# Mutating a minibinder against a Streptomyces aldehyde dehydrogenase

Target sequence, possibly a single domain of the enzyme: MWIDWSLDGVGSAGEEVEDVAAAVRAVEISVERARRAFETDSQWRTLRRAADRMQARMLDEGRKALARGEGWGTTIEGVHVRLEPRE

Starting binder: MELSKEEIEEMFIKMAKEIIKKNGGKVSKKTALSVLIIDEFAYIAIKNLGKKKHFYLYLKPLQ

Folding the sequences together gives this model.
């Protein structure tokens, strides 16, 4: 499958991943690495909460859509993520 | 033509801090998600460094 990320005015990226669990792990890794960009734990916790919601939706809505052979995507505050069932 | 792992990481941190700075140091949900996505860009770039696997990365020039 594919995951695509887009941020308005900044750029986009995508890669092939094994499954939704791999995509969720990628988010977790990025959240932990992003800690360095924040001055306070409170700032980082704002990211953590948003990421928790995104990861939960991937595991529920995303997994269900891919099980039907369909793509899934969402846009939150100019941040776009999409999962595609590809070989 | 390739960036090192360290150069990619440095670029990510600079971009993330600049986004926070543009918002007066305030980290809203939007700003936090923007930083996450920039880190995903860095992660994809580092993970696929030196490979021609199926991935892409496009960054607009910062202005």
């Amino acid at each position: 499958m594919w995951i695509d990320w887009s941020l308005d005015g900044v750029g986009s990226a995508g890669e092939e991943v094994e499954d939704v669990a791999a995509a969720v792990r990628a988010v977790e890794i990025s959240v932990e690495r992003a800690r360095r960009a924040f001055e306070t734990d409170s700032q980082w916790r704002t990211l953590r909460r948003a990421a928790d919601r995104m990861q939960a939706r991937m595991l529920d809505e995303g997994r269900k859509a891919l099980a039907r052979g369909e793509g899934w995507g969402t846009t939150i505050e100019g941040v776009h993520v999409r999962l595609e069932p590809r070989e | 033509m390739e960036l090192s792992k360290e150069e990619i990481e440095e670029m990510f941190i600079k971009m993330a801090k600049e986004i926070i700075k543009k918002n007066g140091g305030k980290v809203s949900k939007k700003t936090a998600l923007s930083v996450l996505i920039i880190d995903e860009f860095a992660y994809i770039a580092i993970k696929n460094l030196g490979k021609k696997k199926h991935f892409y990365l496009y960054l607009k020039p910062l202005q």

All structures and changes in binding were computed, not measured.

## Step 1: V27N/F41H

Binder loop residue V27 touched target F38, Q43 and T46, while F41 in helix 2 lay against target W5 and G11 to A13. If V27N/F41H were made, binding would probably be severely compromised. No reliable pose emerged, so contacts could not be compared, but making two hydrophobic anchors polar was the likely cost. The starting design remained the baseline.

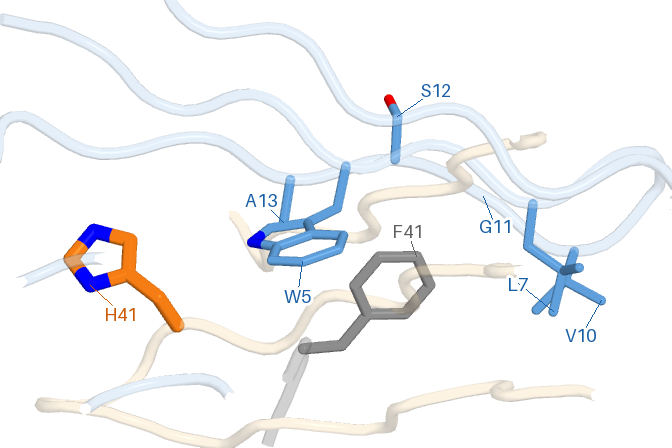
F41H laid onto the earlier pose near target W5 and G11 to A13, with the old side chain gray, the new orange and target residues blue. Throughout, dashed lines are the polar contacts of just the one model drawn; the text counts only contacts that most of the models share.

## Step 2: E40L

E40 in binder helix 2 touched target W5 and hydrogen-bonded to target S30 and the V27 backbone. What E40L did to predicted binding was improve it. Leucine gave up those bonds and nestled among target W5, A26 and S30, suggesting that this largely nonpolar site suited hydrocarbon better than a carboxylate. E40L entered the baseline.

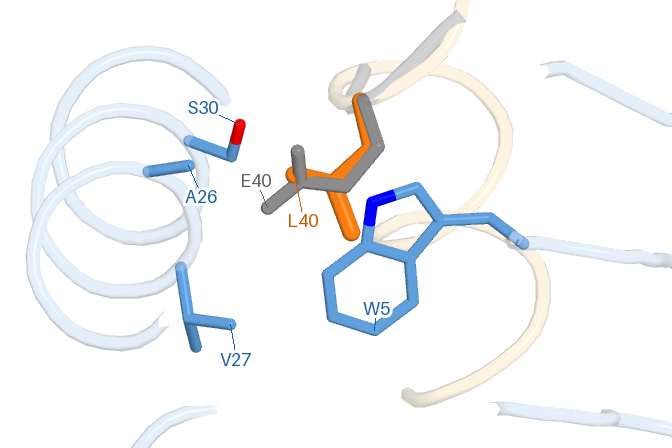
E40L beside target W5, A26, V27 and S30.

## Step 3: I37F

I37 in binder helix 2 contacted target W5, L7 and V79. The predicted effect of I37F was neutral for binding. The ring reached target S6, G11 and S12 but left V79, and binder L36 lost some packing, so gains and losses may have cancelled. I37 was retained.

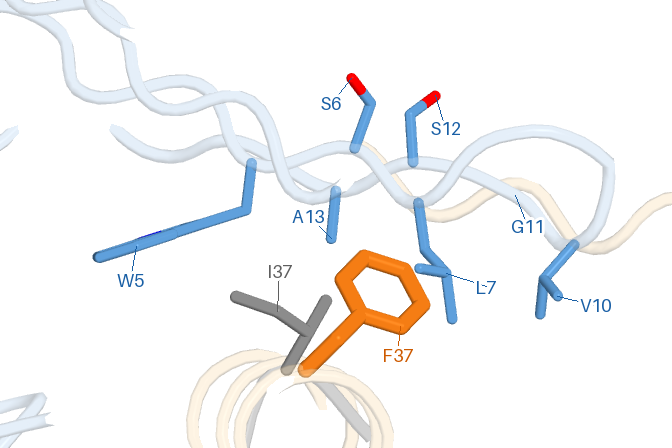
I37F near target W5, S6, L7, G11 and S12.

## Step 4: K29E/L49K/K60L

Binder K29 in helix 2 sat near the like-charged target R53. In the binder's loops, L49 had no steady contact, while K60 touched target G9 and shared a backbone hydrogen bond with V10. Scoring suggested much poorer binding.

E29 formed a salt bridge with target R53 but approached the acidic E77, and K49 made no lasting contact. L60 disengaged, and binder H54 lost its bonds to target E16. Loosening at both ends of the binder's strand probably outweighed the new bridge. The baseline stood.

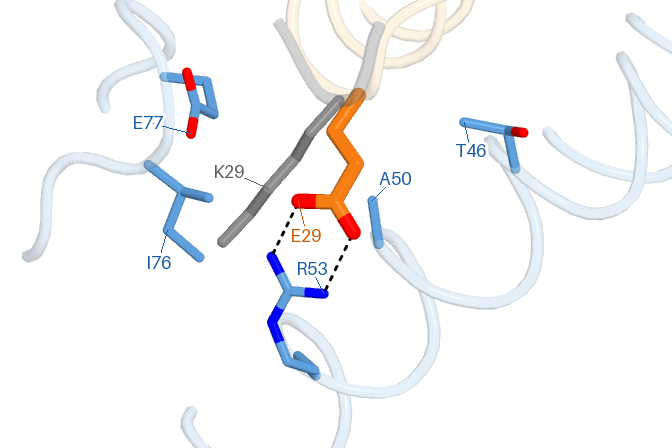
K29E near target A50, R53 and E77.

## Step 5: D39L/Y43F

In binder helix 2, D39 hydrogen-bonded to target S30 and touched R33 and A34, while Y43 covered target A26 and I29. If D39L/Y43F were made, binding would probably improve. Both replacements kept those neighbors, with a backbone hydrogen bond linking L39 to target S30. Burying less polar surface against the target helix may have helped, though neither mutation was tested alone. Both joined the baseline.

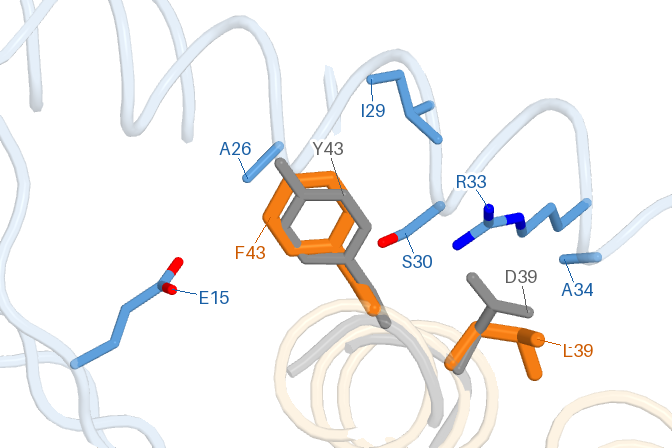
D39L/Y43F along target A26, I29, S30, R33 and A34.

## Step 6: I13L/I20K

In binder helix 1, I13 rested on target R36 and A37, and I20 on target F38. What this variant did to modelled binding was reduce it sharply. L13 lost steady contact, and K20 traded the ring for a hydrogen bond to the target A37 backbone, apparently a poor substitute for nonpolar packing. Neither was kept.

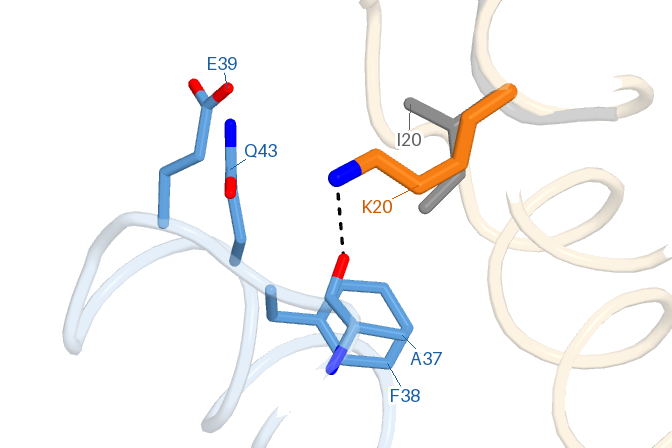
I20K near target A37, F38 and Q43.

## Step 7: L33F/S34D/L59G

In binder helix 2, L33 met target A50, I76 and V79, and S34 met target L7. Binder strand residue L59 grazed target V10 and G11. The computed effect was strongly unfavorable for binding.

F33 added target M54 and E77, while D34 and G59 kept the old neighbors. Crowding by the ring, a charge beside leucine or a more flexible strand could each have contributed. All were dropped.

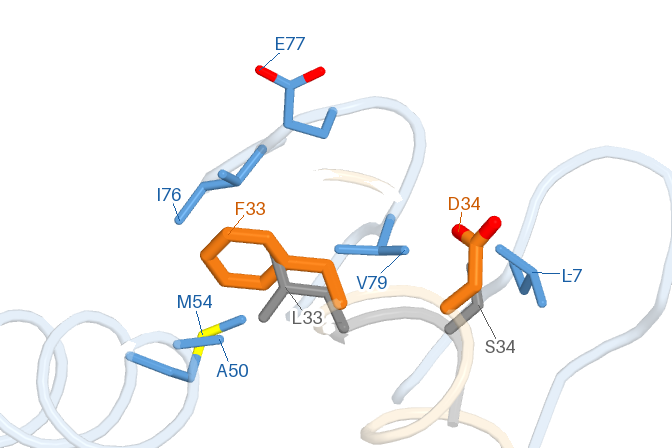
L33F/S34D among target L7, A50, M54, I76, E77 and V79.

## Step 8: V35T/F41Y

In binder helix 2, V35 touched target F38, and F41 lay over target W5 and G11 to A13. Scoring suggested poorer binding. T35 kept its contact, and Y41 added hydrogen bonds to the target backbone at W5, L7, G11 and S12. These may not have repaid the cost of removing the new hydroxyls from water. The baseline was unchanged.

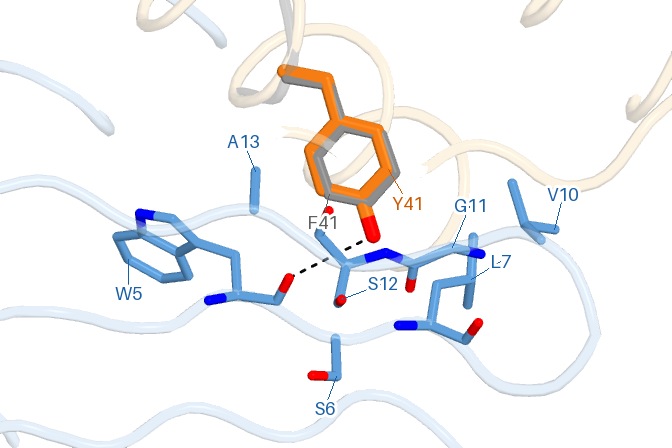
F41Y beside target W5, L7, G11 and S12.

## Step 9: L36M/I38V/L40F

Along binder helix 2, L36 contacted target V27, L47 and A51; I38 met target L7; and L40 touched target W5, A26, V27 and S30. If these mutations were made, binding would probably suffer greatly. M36 shifted toward target W5 and V31, both M36 and F40 lost target V27, and V38 only brushed the target. The central hydrophobic fit was plausibly disturbed, and the set was discarded.

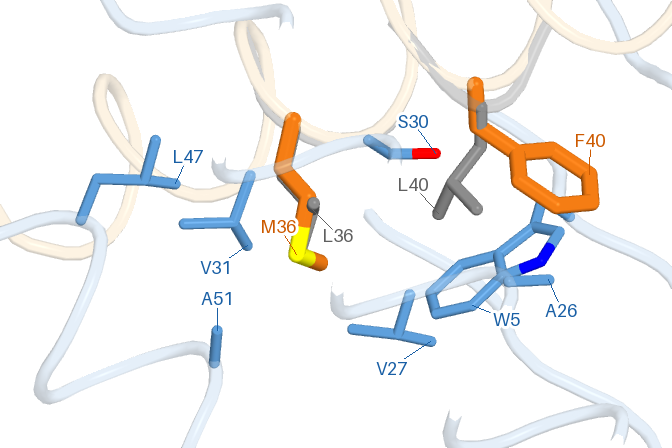
L36M/L40F among target W5, V27, V31, L47 and A51.

## Step 10: I38V

Binder I38, next to target L7, was now mutated alone. What I38V did to predicted binding was essentially nothing. Valine scarcely reached target L7, so that contact seemed dispensable, pointing to L36M, L40F or the combination in step 9. The baseline kept I38.

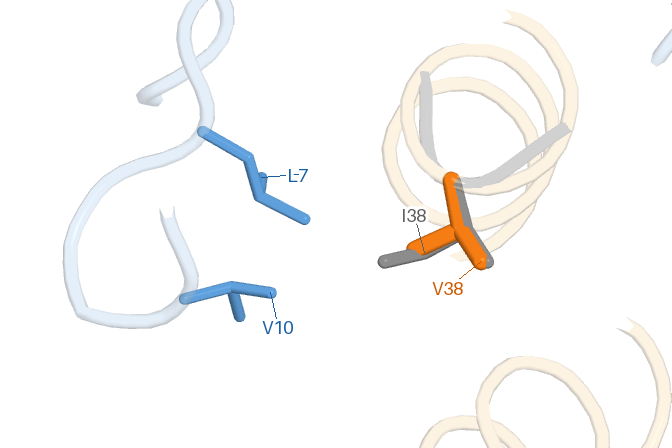
I38V near target L7 and V10.

## Step 11: E9S/F43I

E9 in binder helix 1 touched target R33 and formed a salt bridge with R36, while binder F43 covered target A26 and I29. The predicted effect was unfavorable for binding. S9 lost the bridge, and I43 left target A26 for S30 and R33. Either the missing charge or the missing ring could have been responsible. Neither mutation was adopted.

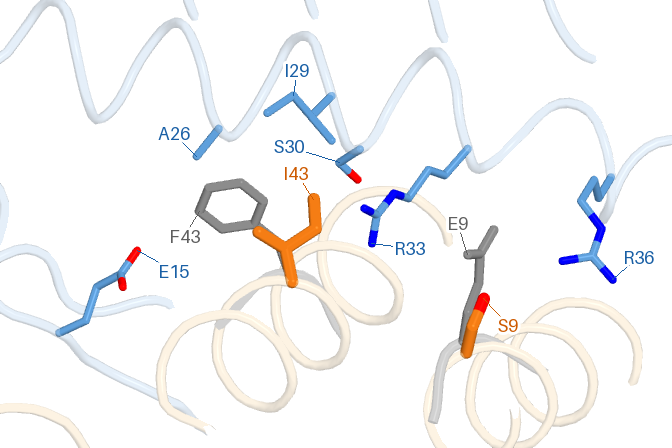
E9S/F43I along target A26, I29, S30, R33 and R36.

## Step 12: I13D/S34M/K47R

Binder I13 touched target R36 and A37, S34 met target L7, and K47 in helix 2 lay against target E15 in a salt bridge. Scoring suggested far weaker binding.

D13 paired with target R36, but binder E10 lost its own bridge there. M34 kept its neighbor, and R47 kept the bridge without the packing. As in step 6, losing the nonpolar contacts of I13 may have mattered. The baseline held.

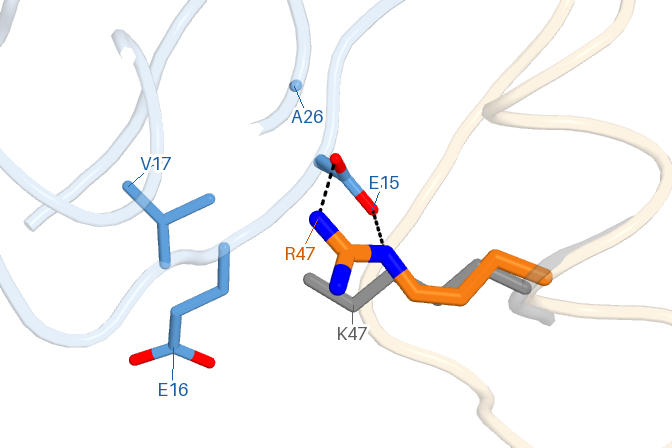
K47R near target E15, E16 and V17.

## Step 13: E10L/K29F/K30F

E10 in binder helix 1 paired with target R36, while binder K29 lay near target R53 and K30 touched target E77. If these mutations were made, binding would probably be compromised. L10 disengaged, F29 met target A50 and R53, and F30 stayed by target E77. Rings at this charged patch apparently could not offset the lost electrostatic attraction. None was carried forward.

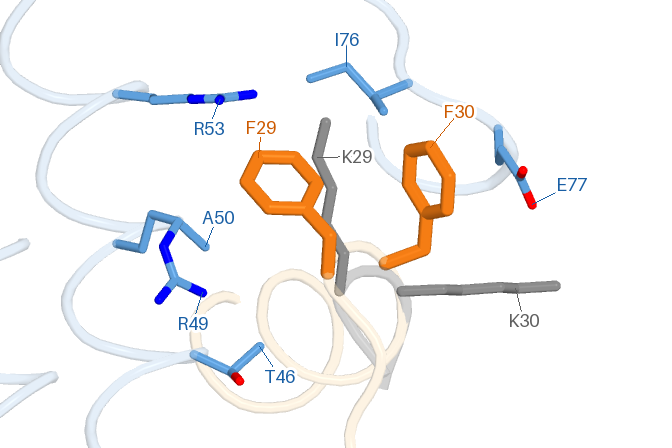
K29F/K30F near target A50, R53 and E77.

## Step 14: I20M/F55L

Binder I20 contacted target F38, and F55 on the binder's strand leaned on target E15. What this variant did to computed binding was cut it steeply. Both contacts survived and M20 added target A37, although binder E10 lost its salt bridge and L39 its hydrogen bond. Contacts at the mutated sites did not explain the drop. The pair was rejected.

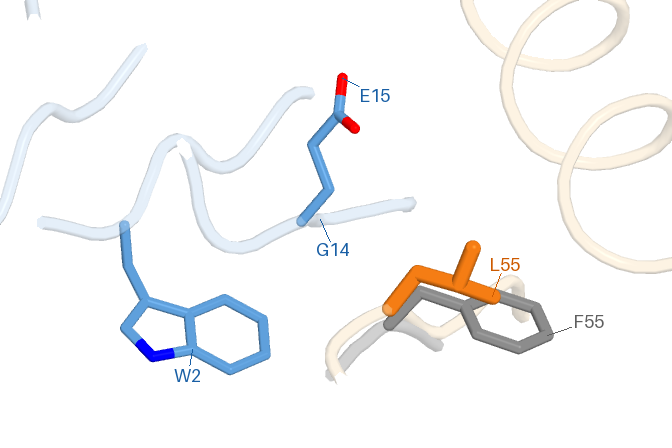
F55L beside target W2, G14 and E15.

## Step 15: L57F/L59A/K60Q

On the binder's strand, L57 touched target A13 and L59 skimmed target V10 and G11; binder K60 held target G9 and V10. The modelled effect was neutral for binding. Those contacts persisted, and Q60 added hydrogen bonds to the target G9 and V10 backbone. This stretch seemed tolerant while strand pairing survived. The baseline stayed.

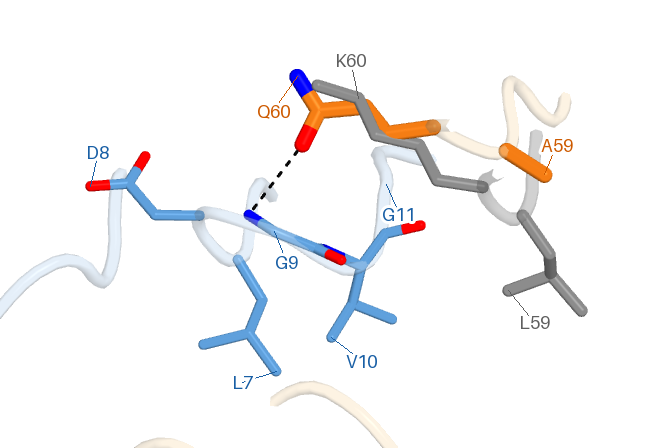
L59A/K60Q along target L7 to G11.

## Step 16: L39M/F43Y/K60N

Binder L39 lay against target S30, R33 and A34, F43 against target A26 and I29, and K60 against target G9 and V10. Scoring suggested better binding.

M39 and the restored Y43 kept the same partners. N60 preserved the backbone pairing with target V10 and added a hydrogen bond to the G9 backbone. Q60 had bonded there without a predicted gain, so methionine's flexible fit may also have contributed, but no mutation was isolated. All three entered the baseline.

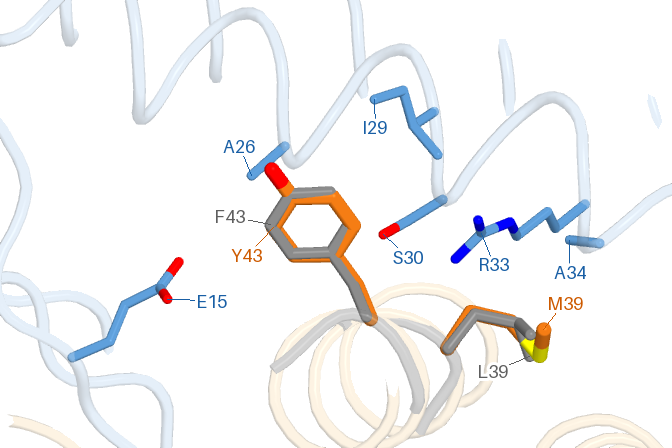
L39M/F43Y along target A26, I29, S30, R33 and A34.

## Step 17: A32Q/I38M/M39G

In binder helix 2, A32 sat against target T46 and L47, I38 against target L7, and M39 against target S30, R33 and A34. If these mutations were made, binding would probably be badly weakened. Q32 reached target A50, M38 made only glancing contact, and G39 kept just its backbone hydrogen bond. Glycine plausibly left a gap and destabilized the helix, though glutamine may also have crowded its site. None was kept.

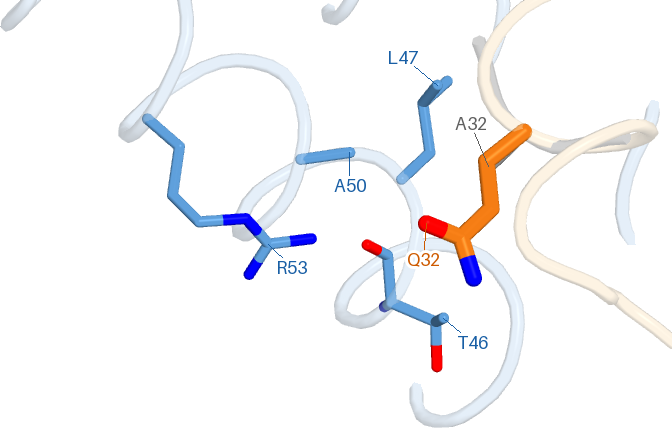
A32Q beside target T46, L47 and A50.

## Step 18: I37A/I44F/Y56R

In binder helix 2, I37 touched target W5, L7 and V79, and I44 touched target A13 to E15. Binder strand residue Y56 spread across target W2, D4 and S12 to G14. The predicted effect was strongly unfavorable for binding.

A37 lost target W5, and F44 shifted toward target W5 and A26. R56 kept the backbone bond to target G14 and formed a salt bridge with D4, probably too little to replace the broad aromatic packing. The variant was set aside.

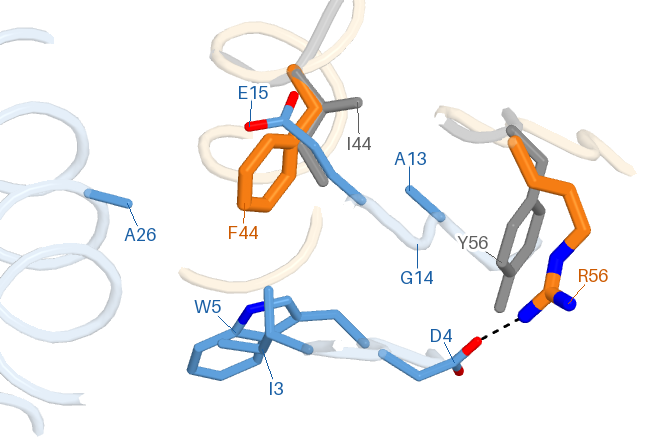
I44F/Y56R near target D4, W5, G14, E15 and A26.

## The final design and what the target favors

The best design came from step 16 and carried D39M/E40L/K60N, with predicted binding far better than at the start.

Final binder: MELSKEEIEEMFIKMAKEIIKKNGGKVSKKTALSVLIIMLFAYIAIKNLGKKKHFYLYLNPLQ

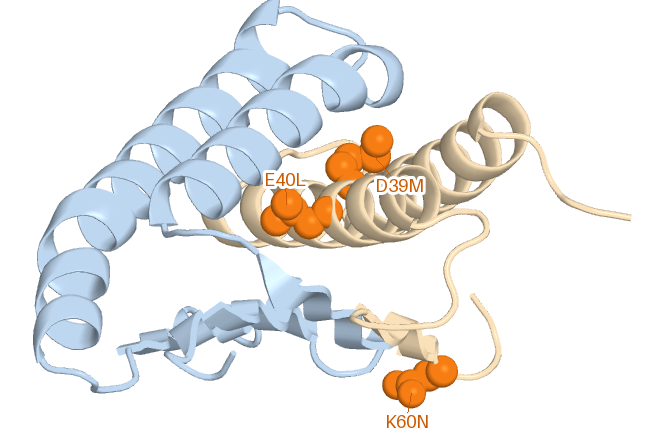
The final complex, with the target pale blue, the binder pale orange and side chains that differ from the start as orange spheres.

The predictions favored a closely fitted hydrophobic face on binder helix 2: L36, I37, L40 and F41 around target W5, L7, V27 and L47. Leucine in place of glutamate at binder position 40 was the only gain traced to a single mutation. The better-ranked designs also had leucine or methionine at 39 and an aromatic ring at 43, facing the target helix.

On the flanks, they favored nonpolar binder I13, I20 and V27 near target R36 to F38, and acidic E9 and E10 opposite target R36. They also favored a binder strand paired along target V10 to E16, with aromatic Y56 and a polar residue such as asparagine at 60. These preferences were inferred from combined mutations.

Binder I37F and I38V were tolerated. The predictions generally disfavored polar groups at hydrophobic anchors, glycine in helix 2, and new salt bridges or hydrogen bonds gained at the expense of packing or strand pairing.